A minibinder for the prolyl-tRNA deacylase ProX, followed one mutant at a time

Our target was ProX, a bacterial prolyl-tRNA deacylase, which clears tRNA that has been loaded with the wrong amino acid. The binder was a 75-residue minibinder. Every structure and every binding outcome here was computed by a model; none was measured at the bench.

The target, as modelled: MYISEIRTKAPADERMPLERKFYDTLEKLKIPYEQVDNDPASSMEECAEVDKAIGTEIRKNVFLCNQKKTTFFLLVMPADKAFDTSSFSKKLGVSHMSFAPPEKMLEHLGTTPGSASVAGLLTDEDDYVQVIIDKEVAEAEWFGCNPGINTSHLKFKTKDLLQKYLPAIHHRARIVDL

The starting binder: MDIEEAEELFEDLEEYEPWMTEEQKEKFREFKRLIKEEAEKNGGEIPPESFQEITRKVIPDIAKLLFGEPIKESN

A model of the two together, with the target as the first chain:
Amino acid sequence: MYISEIRTKAPADERMPLERKFYDTLEKLKIPYEQVDNDPASSMEECAEVDKAIGTEIRKNVFLCNQKKTTFFLLVMPADKAFDTSSFSKKLGVSHMSFAPPEKMLEHLGTTPGSASVAGLLTDEDDYVQVIIDKEVAEAEWFGCNPGINTSHLKFKTKDLLQKYLPAIHHRARIVDL
Amino acid sequence: MDIEEAEELFEDLEEYEPWMTEEQKEKFREFKRLIKEEAEKNGGEIPPESFQEITRKVIPDIAKLLFGEPIKESN
């Protein structure tokens, strides 16, 4: 699969608006990052190649909602950790949650299925999305994610995600031991 | 998981079908069939190891639509 060389600045070519906004936000906040472009990964082996190239694990991003579809959650958790909706609901102390519909993902995160990311939180100006981060992710030195499209990936400090990015976009993270 | 929980998951995944290729839609139908068969074999229950194995073997790339990207055995 194709993977670009590492960049430390936003790519110069034309990009989707959310992707551009994410790079601009990180740079405005003075968050150092590394970035690669990549072909879409379609196997475990290709996902491992992307992780190796960017130098950190790309996390699971699970987009969930309550039954009324009025409150949404973006759960960021270790890639190798199994997700269970019932267990997650119980740990949060909320009633039954479900995977959010794709139209809500587009509306609140500006992403399509397969590309959910903390970058999408830039779309959530009215704060419909609560950010839930697994303790293991929060304690890792490096954070890996896409910028709202799964053909590009970034690495930056988890500390900067938690202490600079999320506060600047008015999203508080709830850290949960899953 | 019981069959009722599995049917709720099927309903969630069915909303994602427009993002599936024709091959992925065919695999999704096979996934639903295999999960239902497993539940029938076990009195309405799907053992977690069976669910994970069927997911991994039949629809690993479809599961990433729900989990954002990684294709892992834990999907």
């Amino acid at each position: 699969m194709y993977i670009s060389e590492i960049r430390t600045k936003a790519p110069a070519d034309e990009r989707m608006p959310l992707e551009r906004k994410f790079y601009d936000t990180l740079e405005k906040l003075k968050i150092p990052y590394e970035q690669v472009d990549n072909d879409p990964a379609s196997s475990m082996e290709e996902c491992a190649e992307v992780d190796k190239a960017i130098g950190t694990e790309i996390r699971k991003n699970v987009f969930l909602c309550n039954q009324k579809k009025t409150t949404f959650f973006l759960l960021v958790m270790p890639a190798d950790k199994a997700f269970d909706t019932s267990s997650f609901s119980k740990k949060l102390g909320v009633s039954h949650m479900s995977f959010a519909p794709p139209e809500k993902m587009l509306e609140h995160l500006g992403t399509t299925p397969g590309s959910a990311s903390v970058a999408g939180l830039l779309t959530d100006e009215d704060d419909y999305v609560q950010v839930i981060i697994d303790k293991e992710v929060a304690e890792a030195e490096w954070f890996g994610c896409n910028p709202g499209i799964n053909t590009s990936h970034l690495k930056f400090k988890t500390k900067d995600l938690l202490q600079k990015y999320l506060p600047a976009i008015h999203h508080r993270a709830r850290i949960v031991d899953l | 998981m019981d069959i009722e929980e599995a049917e709720e998951l099927f309903e969630d995944l069915e909303e994602y079908e427009p993002w599936m290729t024709e091959e992925q839609k065919e695999k999704f139908r096979e996934f639903k069939r295999l999960i239902k068969e497993e539940a029938e074999k076990n009195g309405g229950e799907i053992p977690p190891e069976s669910f994970q194995e069927i997911t991994r073997k039949v629809i690993p790339d479809i599961a990433k639509l729900l989990f954002g990207e990684p294709i892992k055995e834990s999907n």

The starting design met the target with two regions. The first was helix 1, where L9 and D12 lay against the target's F99, E8 hydrogen-bonded to the target's H96, and Y16 and W19 both covered the target's P102 and P113. Y16 also hydrogen-bonded to the backbone of A100. The second was helix 4 and the loop after it. There K64 reached the backbone of the target's A41, L65 covered P113, L66 touched F99, and F67 sat among K60, V62, F83 and F99. In the loop, E69 bonded to N146 and H153, P70 lay on R59, K60 and A79, and I71 lay on S42, S43, M44 and C47. This design was our first incumbent, and each mutant was built on the incumbent of its moment.

The first mutant carried L to M at position 9 and L to D at position 65. Applied to this binder, the pair was predicted to yield a much looser binder of the target, so the starting design stayed the incumbent. M9 kept the contact with the target's F99. At 65, the leucine's contact with P113 disappeared, leaving a backbone-to-backbone hydrogen bond with G114. The pose also shifted, and F67 lost F83. A charged side chain is a poor substitute for a greasy one against proline, which may explain part of the drop.

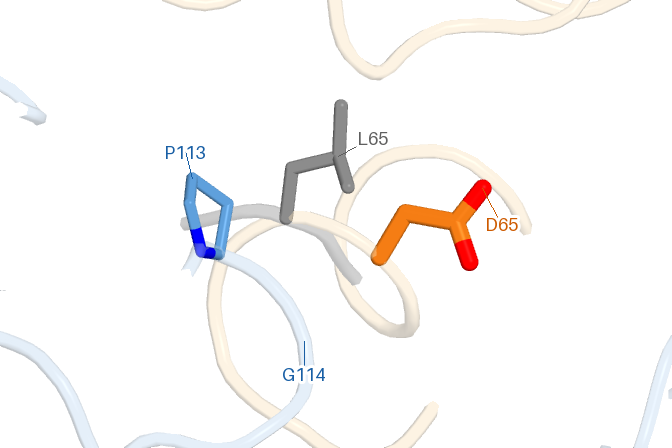
Close-up of L to D at position 65, with the old side chain gray, the new one orange, and the target's P113 and G114 blue. These views use one predicted model apiece and draw its polar contacts as dashes; the text counts only contacts that most of the models share.

Next came K to L at position 64 with L to S at position 65. For this pair, predicted binding to the target was far lower, and the incumbent stood. K64 had bonded to the backbone of the target's A41; L64 lay against M44 instead. S65, like D65 before it, lost P113 and kept only a backbone bond with G114. The pose moved again, and E69 lost its contacts with N146 and N150. The likely cost was a polar contact lost at one position and a greasy one at the next, though the two can't be separated.

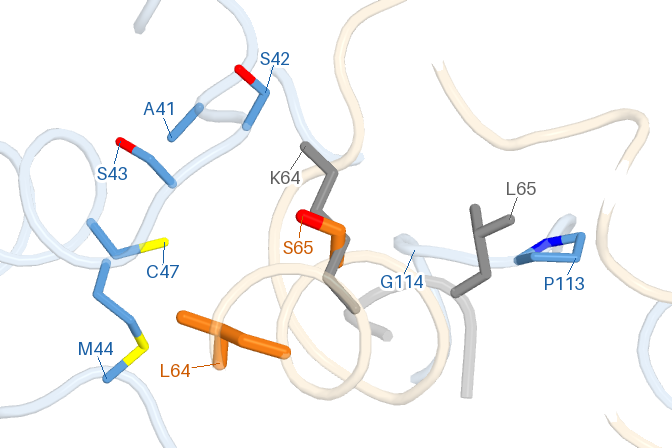
Close-up of K to L at position 64 and L to S at position 65, with the target's A41, S42, S43, M44, C47, P113 and G114.

The third mutant had four replacements: W to Y at position 19, E to V at 69, P to Y at 70 and I to E at 71. According to the structural model, the set increased binding to the target, and this mutant became the new incumbent. Y19 kept P102 and P113 and added T112. V69 gave up the hydrogen bonds to N146 and H153 and settled on I58, R59 and K60. Y70 took over the patch I71 had covered, S42, S43, M44 and C47, and its side chain bonded to the backbone of S42. E71 formed a salt bridge with the target's K60. That pairing of opposite charges probably helped, but the four replacements came together, and none can claim the gain.

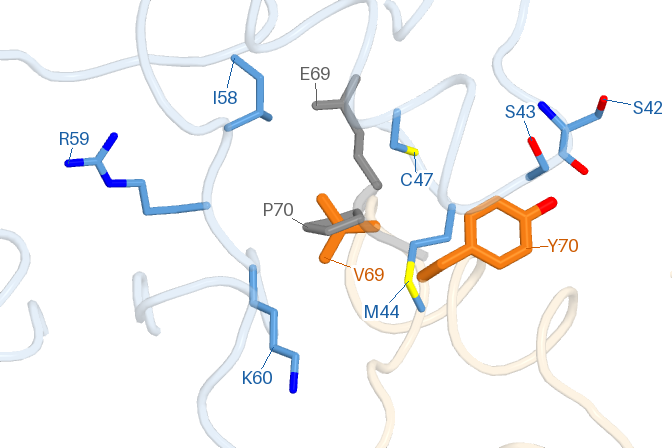
Close-up of E to V at position 69 and P to Y at position 70, with the target's S42, S43, M44, C47, I58, R59 and K60.

We then looked at L to Y at position 66 and G to T at position 68. Applied to the new incumbent, they were predicted to yield a far looser binder, and were not carried forward. L66 had rested on the target's F99, and G68 had made only light contact with G114. The model could not place this mutant reliably, so its new contacts can't be read. Both replacements add bulk, which may have mattered.

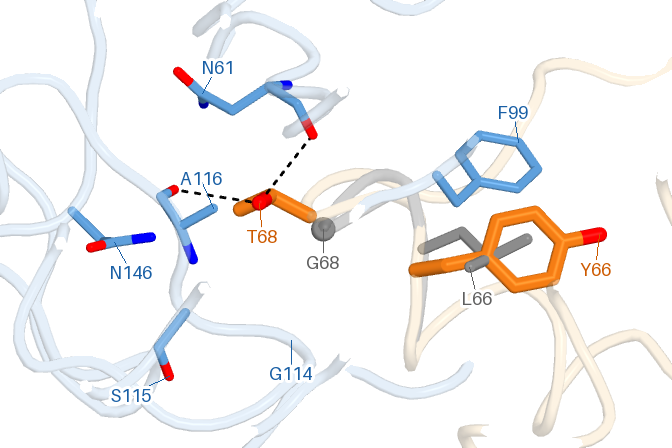
Close-up of L to Y at position 66 and G to T at position 68, with the target's N61, F99, G114, S115, A116 and N146.

The following mutant paired D to L at position 12 with V to F at position 69. For this pair, predicted binding was far lower, and the incumbent stayed. D12 had bonded to the backbone of the target's F99; L12 merely lay against that residue. F69 reached C47, V50, I58 and H153, a wider spread than V69 had, but R59 and K60 were gone. E8 also lost its bond to H96. More greasy contact evidently did not make up for the rest, perhaps because two polar bonds went with it.

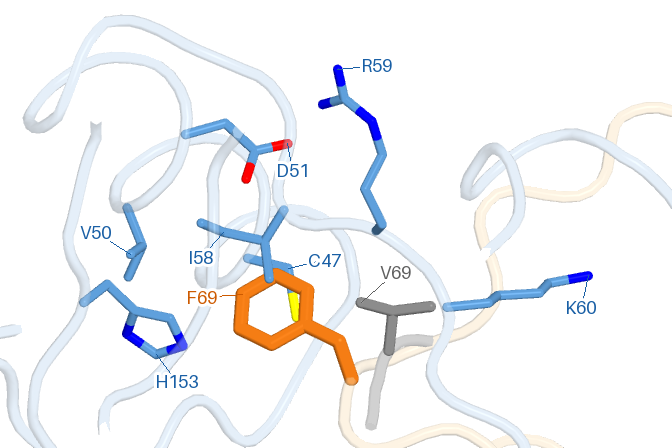
Close-up of V to F at position 69, with the target's C47, V50, D51, I58, R59, K60 and H153.

Another set of four followed: Y to I at position 16, L to I at 66, F to Y at 67 and Y to F at 70. According to the structural model, it strongly decreased binding to the target, and the incumbent held. No trustworthy pose came out, so we can only say what was at stake: Y16 on P102 and P113, L66 on F99, F67 among K60, V62, F83 and F99, and Y70 on the S42 to C47 patch. Phenylalanine has no hydroxyl, so F70 could not have kept the side-chain bond to the backbone of S42.

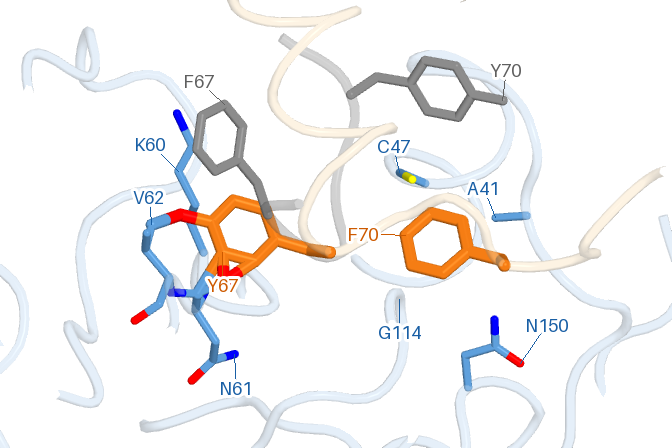
Close-up of F to Y at position 67 and Y to F at position 70, with the target's A41, C47, K60, N61, V62, G114 and N150.

Then came L to I at position 9, K to V at 64, L to Y at 65 and Y to T at 70. Together they were predicted to yield a much looser binder, and the incumbent remained. I9 only grazed T85 and F99. V64 lay on S42 and C47. Y65 held both P113 and the backbone bond with G114, so its listed contacts don't account for the loss. T70 kept M44 and C47 but lost S42 and S43, along with the bond to the S42 backbone. A smaller side chain covering less of that patch is one plausible contributor.

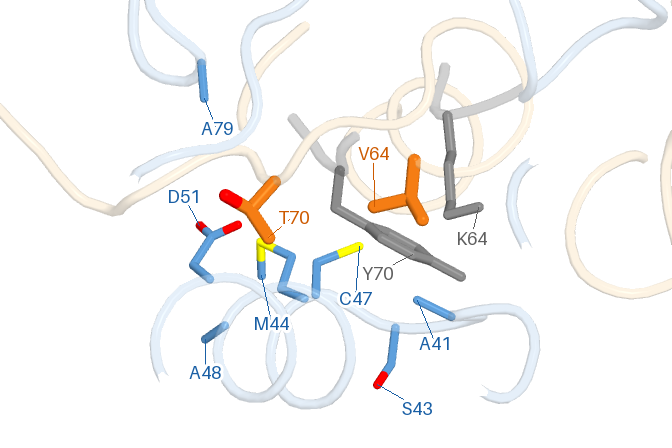
Close-up of K to V at position 64 and Y to T at position 70, with the target's A41, S43, M44, C47, A48, D51 and A79.

The next mutant changed P to G at position 18, in helix 1, and S to K at position 50, in helix 3. For this pair, predicted binding was higher, and it became the incumbent. Neither position touched the target steadily, before or after. Elsewhere, D12 regained its contact with F99, E15 settled on P101, and K64 recovered its bond to the backbone of A41. Those gains fit the result, but the contacts don't show how two distant replacements produced them.

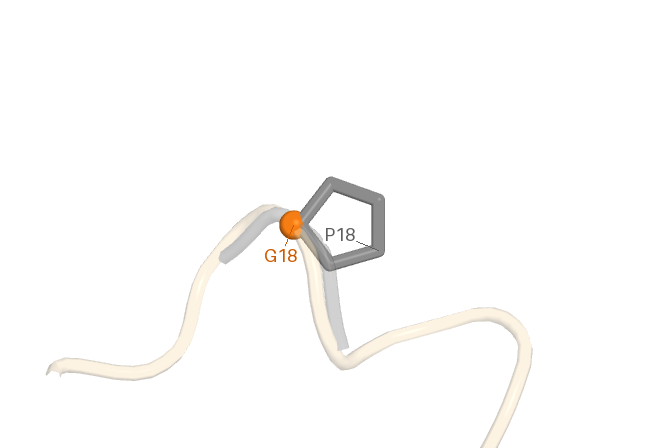
Close-up of P to G at position 18; no target residue is close enough to be drawn.

We stayed away from the interface for D to P at position 2 and D to A at position 61. According to the structural model, the pair decreased binding to the target, and the incumbent was kept. Again neither site touched the target. What changed was helix 1: E5 lost its bond to S86, E8 lost H96, and D12 exchanged the backbone of F99 for S98. The lost bonds fit a weaker prediction, but the route from the replacements to those losses is not visible.

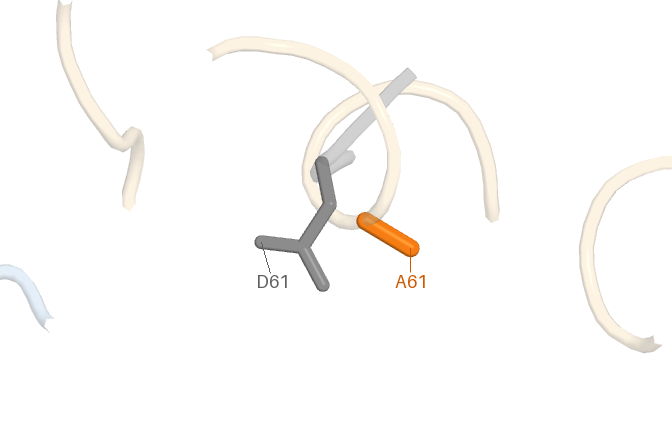
Close-up of D to A at position 61, with the old binder laid onto the new pose; no target residue is close enough to be drawn.

Then E to M at position 8 joined K to N at position 64. The pair was predicted to yield a looser binder, and the incumbent stood. M8 still lay against H96 but no longer bonded to it. N64 lost A41 and brushed G114. Y70 also lost its bond to the backbone of S42. Asparagine is shorter than lysine and uncharged, which may be why A41 was lost.

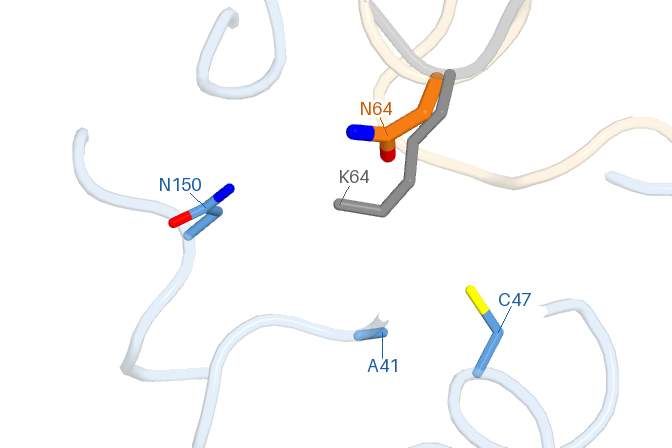
Close-up of K to N at position 64, with the target's A41, C47 and N150.

The next four were E to L at position 8, L to Y at 66, F to L at 67 and Y to V at 70. For this set, predicted binding was lower, and the incumbent stayed. L8 touched H96 without the hydrogen bond, and Y66 kept F99. L67 held K60, V62 and F83 but lost F99. V70 lost M44 and the bond to the S42 backbone, which a valine side chain cannot make. That last loss is a reasonable suspect, not a proven one.

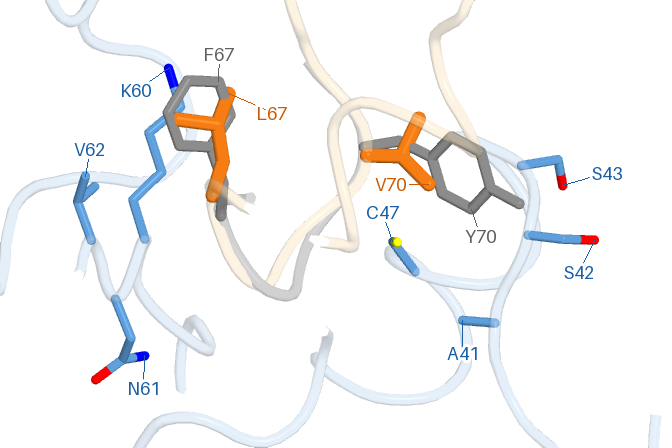
Close-up of F to L at position 67 and Y to V at position 70, with the target's A41, S42, S43, C47, K60, N61 and V62.

In helix 1, we came to E to L at position 15 and Y to W at position 16. According to the structural model, the pair left binding to the target essentially unaffected, and the incumbent was retained. L15 kept P101. W16 kept the bond to the backbone of A100 and the contacts with P102 and P113, and added M105. One large aromatic had replaced another, which probably explains how little changed.

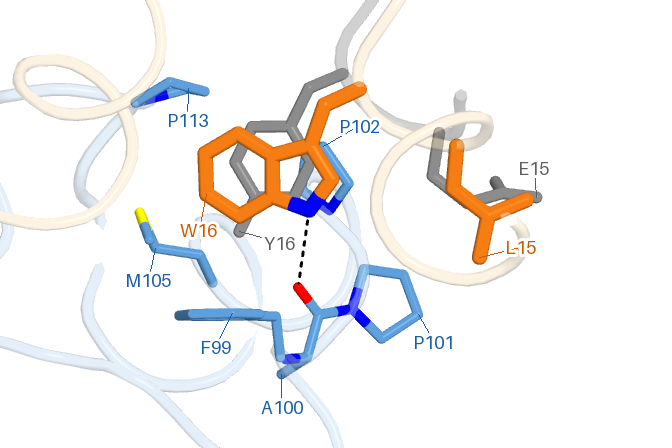
Close-up of E to L at position 15 and Y to W at position 16, with the target's F99, A100, P101, P102, M105 and P113.

Another mutant combined E to A at position 15, Y to F at 19, E to Q at 71 and K to Q at 72. It was predicted to be a looser binder than the incumbent, which held its place. F19 kept all three of Y19's contacts, P102, T112 and P113. A15 made only light contact with P101 and P102, and Q72 lost A79. Q71 still hydrogen-bonded to K60, but without its charge the salt bridge was gone, a likely part of the cost.

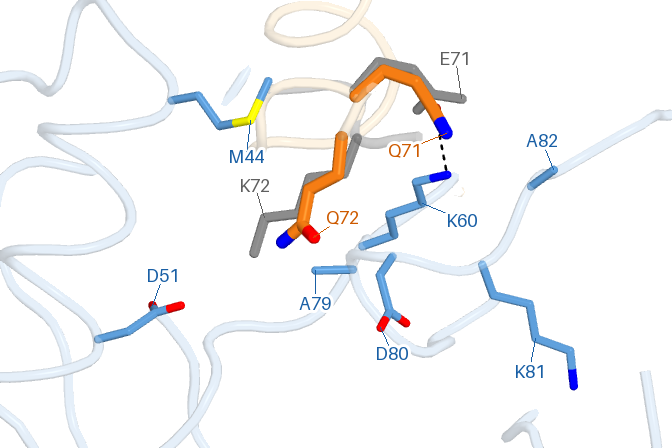
Close-up of E to Q at position 71 and K to Q at position 72, with the target's M44, D51, K60, A79, D80, K81 and A82.

Next were Y to R at position 16, K to M at 64, L to M at 66 and E to N at 71. For this set, predicted binding was far lower, and the incumbent stayed. R16 and M66 kept their predecessors' contacts. M64 lost the bond to the A41 backbone, and N71 lost K60, although the binder's E73 picked up a salt bridge there. E5, L9 and D12 each lost a contact as well. The loss of polar contacts fits the drop, but no single replacement can be blamed.

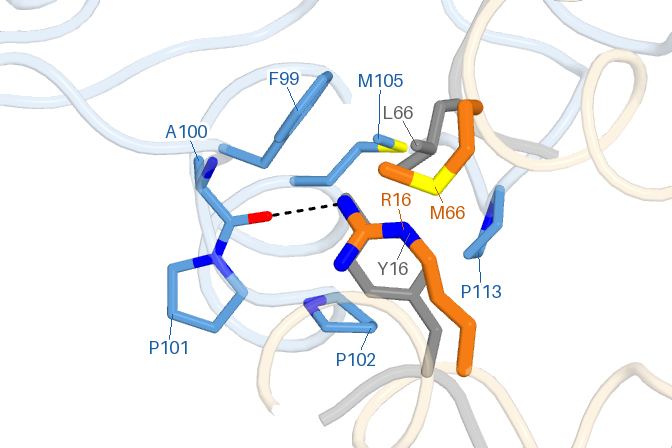
Close-up of Y to R at position 16 and L to M at position 66, with the target's F99, A100, P101, P102, M105 and P113.

After that came E to Y at position 8, K to N at 64, G to E at 68 and K to R at 72. According to the structural model, they strongly decreased binding to the target, and nothing was carried forward. The mutant had no dependable pose. The incumbent's E8 bond to H96, its K64 bond to the A41 backbone, and K72's contacts with M44, A79 and D80 were all exposed to change, but we can't tell which mattered.

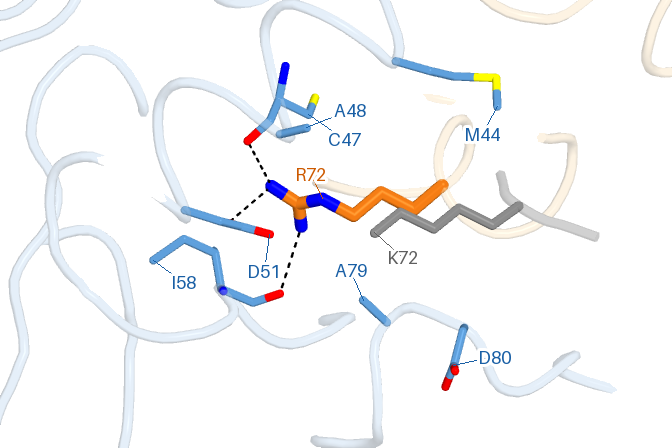
Close-up of K to R at position 72, with the target's M44, C47, A48, D51, I58, A79 and D80.

Helix 1 returned with D to K at position 12 and E to N at position 15. The pair was predicted to yield a far looser binder, and the incumbent stayed. D12 had bonded to the backbone of F99 and E15 had rested on P101; the mutant's own contacts could not be read with confidence. Position 12 went from negative to positive, a drastic change that may have contributed.

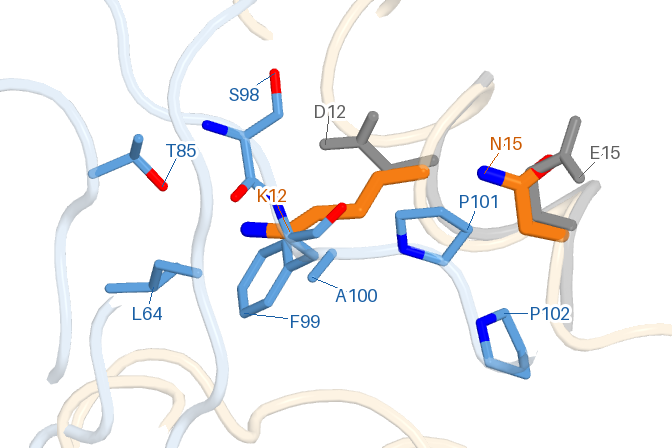
Close-up of D to K at position 12 and E to N at position 15, with the mutant laid onto the earlier design's pose and the target's L64, T85, S98, F99, A100, P101 and P102.

Then we had L to P at position 9, Y to S at 19, K to E at 64 and Y to E at 70. For this set, predicted binding was far lower, and the incumbent remained. Here too the model settled on no clear pose. Two aromatic side chains that had covered the target were replaced by small or charged ones, which probably hurt, though the proline placed in helix 1 could have done so too.

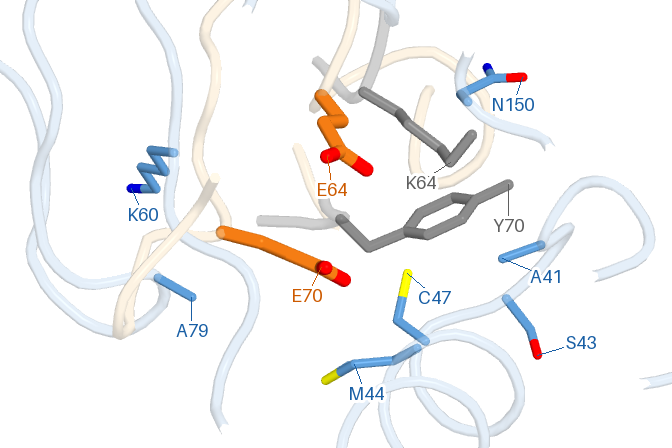
Close-up of K to E at position 64 and Y to E at position 70, with the mutant laid onto the earlier design's pose and the target's A41, S43, M44, C47, K60, A79 and N150.

One more mutant carried Y to L at position 16, Y to M at 19, F to Y at 67 and V to Y at 69. According to the structural model, it greatly decreased binding to the target, and the incumbent was unchanged. The pose was again unreliable. Positions 16 and 19 both lost the aromatic rings that had covered P102 and P113, a plausible reason, but not one the model could confirm.

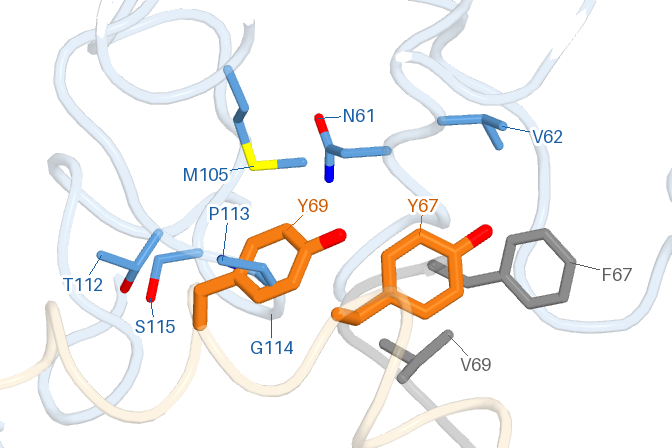
Close-up of F to Y at position 67 and V to Y at position 69, with the mutant laid onto the earlier design's pose and the target's N61, V62, M105, T112, P113, G114 and S115.

That was the last of them. The best design overall was the mutant with G18 and K50, which also carried Y19, V69, Y70 and E71 from the earlier gain. It was predicted to bind far better than the starting design, with a confident modelled interface.

The final binder: MDIEEAEELFEDLEEYEGYMTEEQKEKFREFKRLIKEEAEKNGGEIPPEKFQEITRKVIPDIAKLLFGVYEKESN

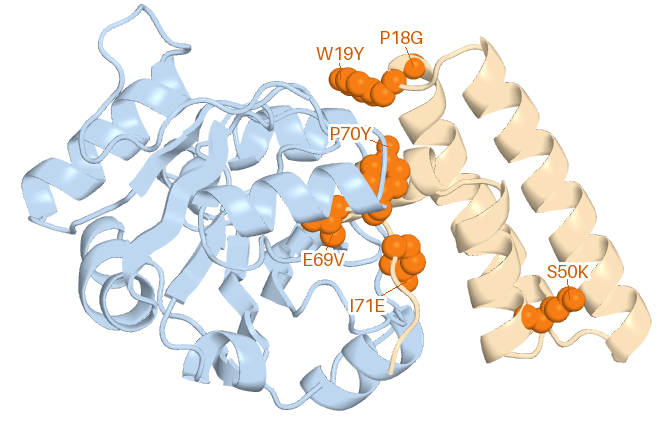
The whole final complex, with the target pale blue, the binder pale orange, and the side chains that differ from the start shown as orange spheres.

So what did this target want from a binder? No position was ever tested alone, so these are leanings in the predictions, not rules. On helix 1, they favor large aromatics at 16 and 19, against the target's P102 and P113; tryptophan did as well as tyrosine at 16, in company with L15. They favor an acid at 8, near H96, and at 12, by the backbone of F99, and leucine at 9.

On helix 4, they favor lysine at 64, where five different substitutes all sat in losing mutants, leucine at 65 and 66, and phenylalanine at 67. In the loop, they favor the modest, greasy valine at 69 over larger aromatics, and tyrosine at 70, which covers S42 to C47 and bonds to the backbone of S42. Glutamate at 71 suits the positive K60; neutral Q and N both appeared in weaker mutants.

The things to avoid, on these predictions, are polar or charged side chains at 65, a positive charge at 12, and anything at 70 that gives up the tyrosine's bond. Keeping a contact was no guarantee, since several losing mutants kept many of theirs. And the gain with G18 and K50, far from the target, is a reminder that the interface does not explain everything.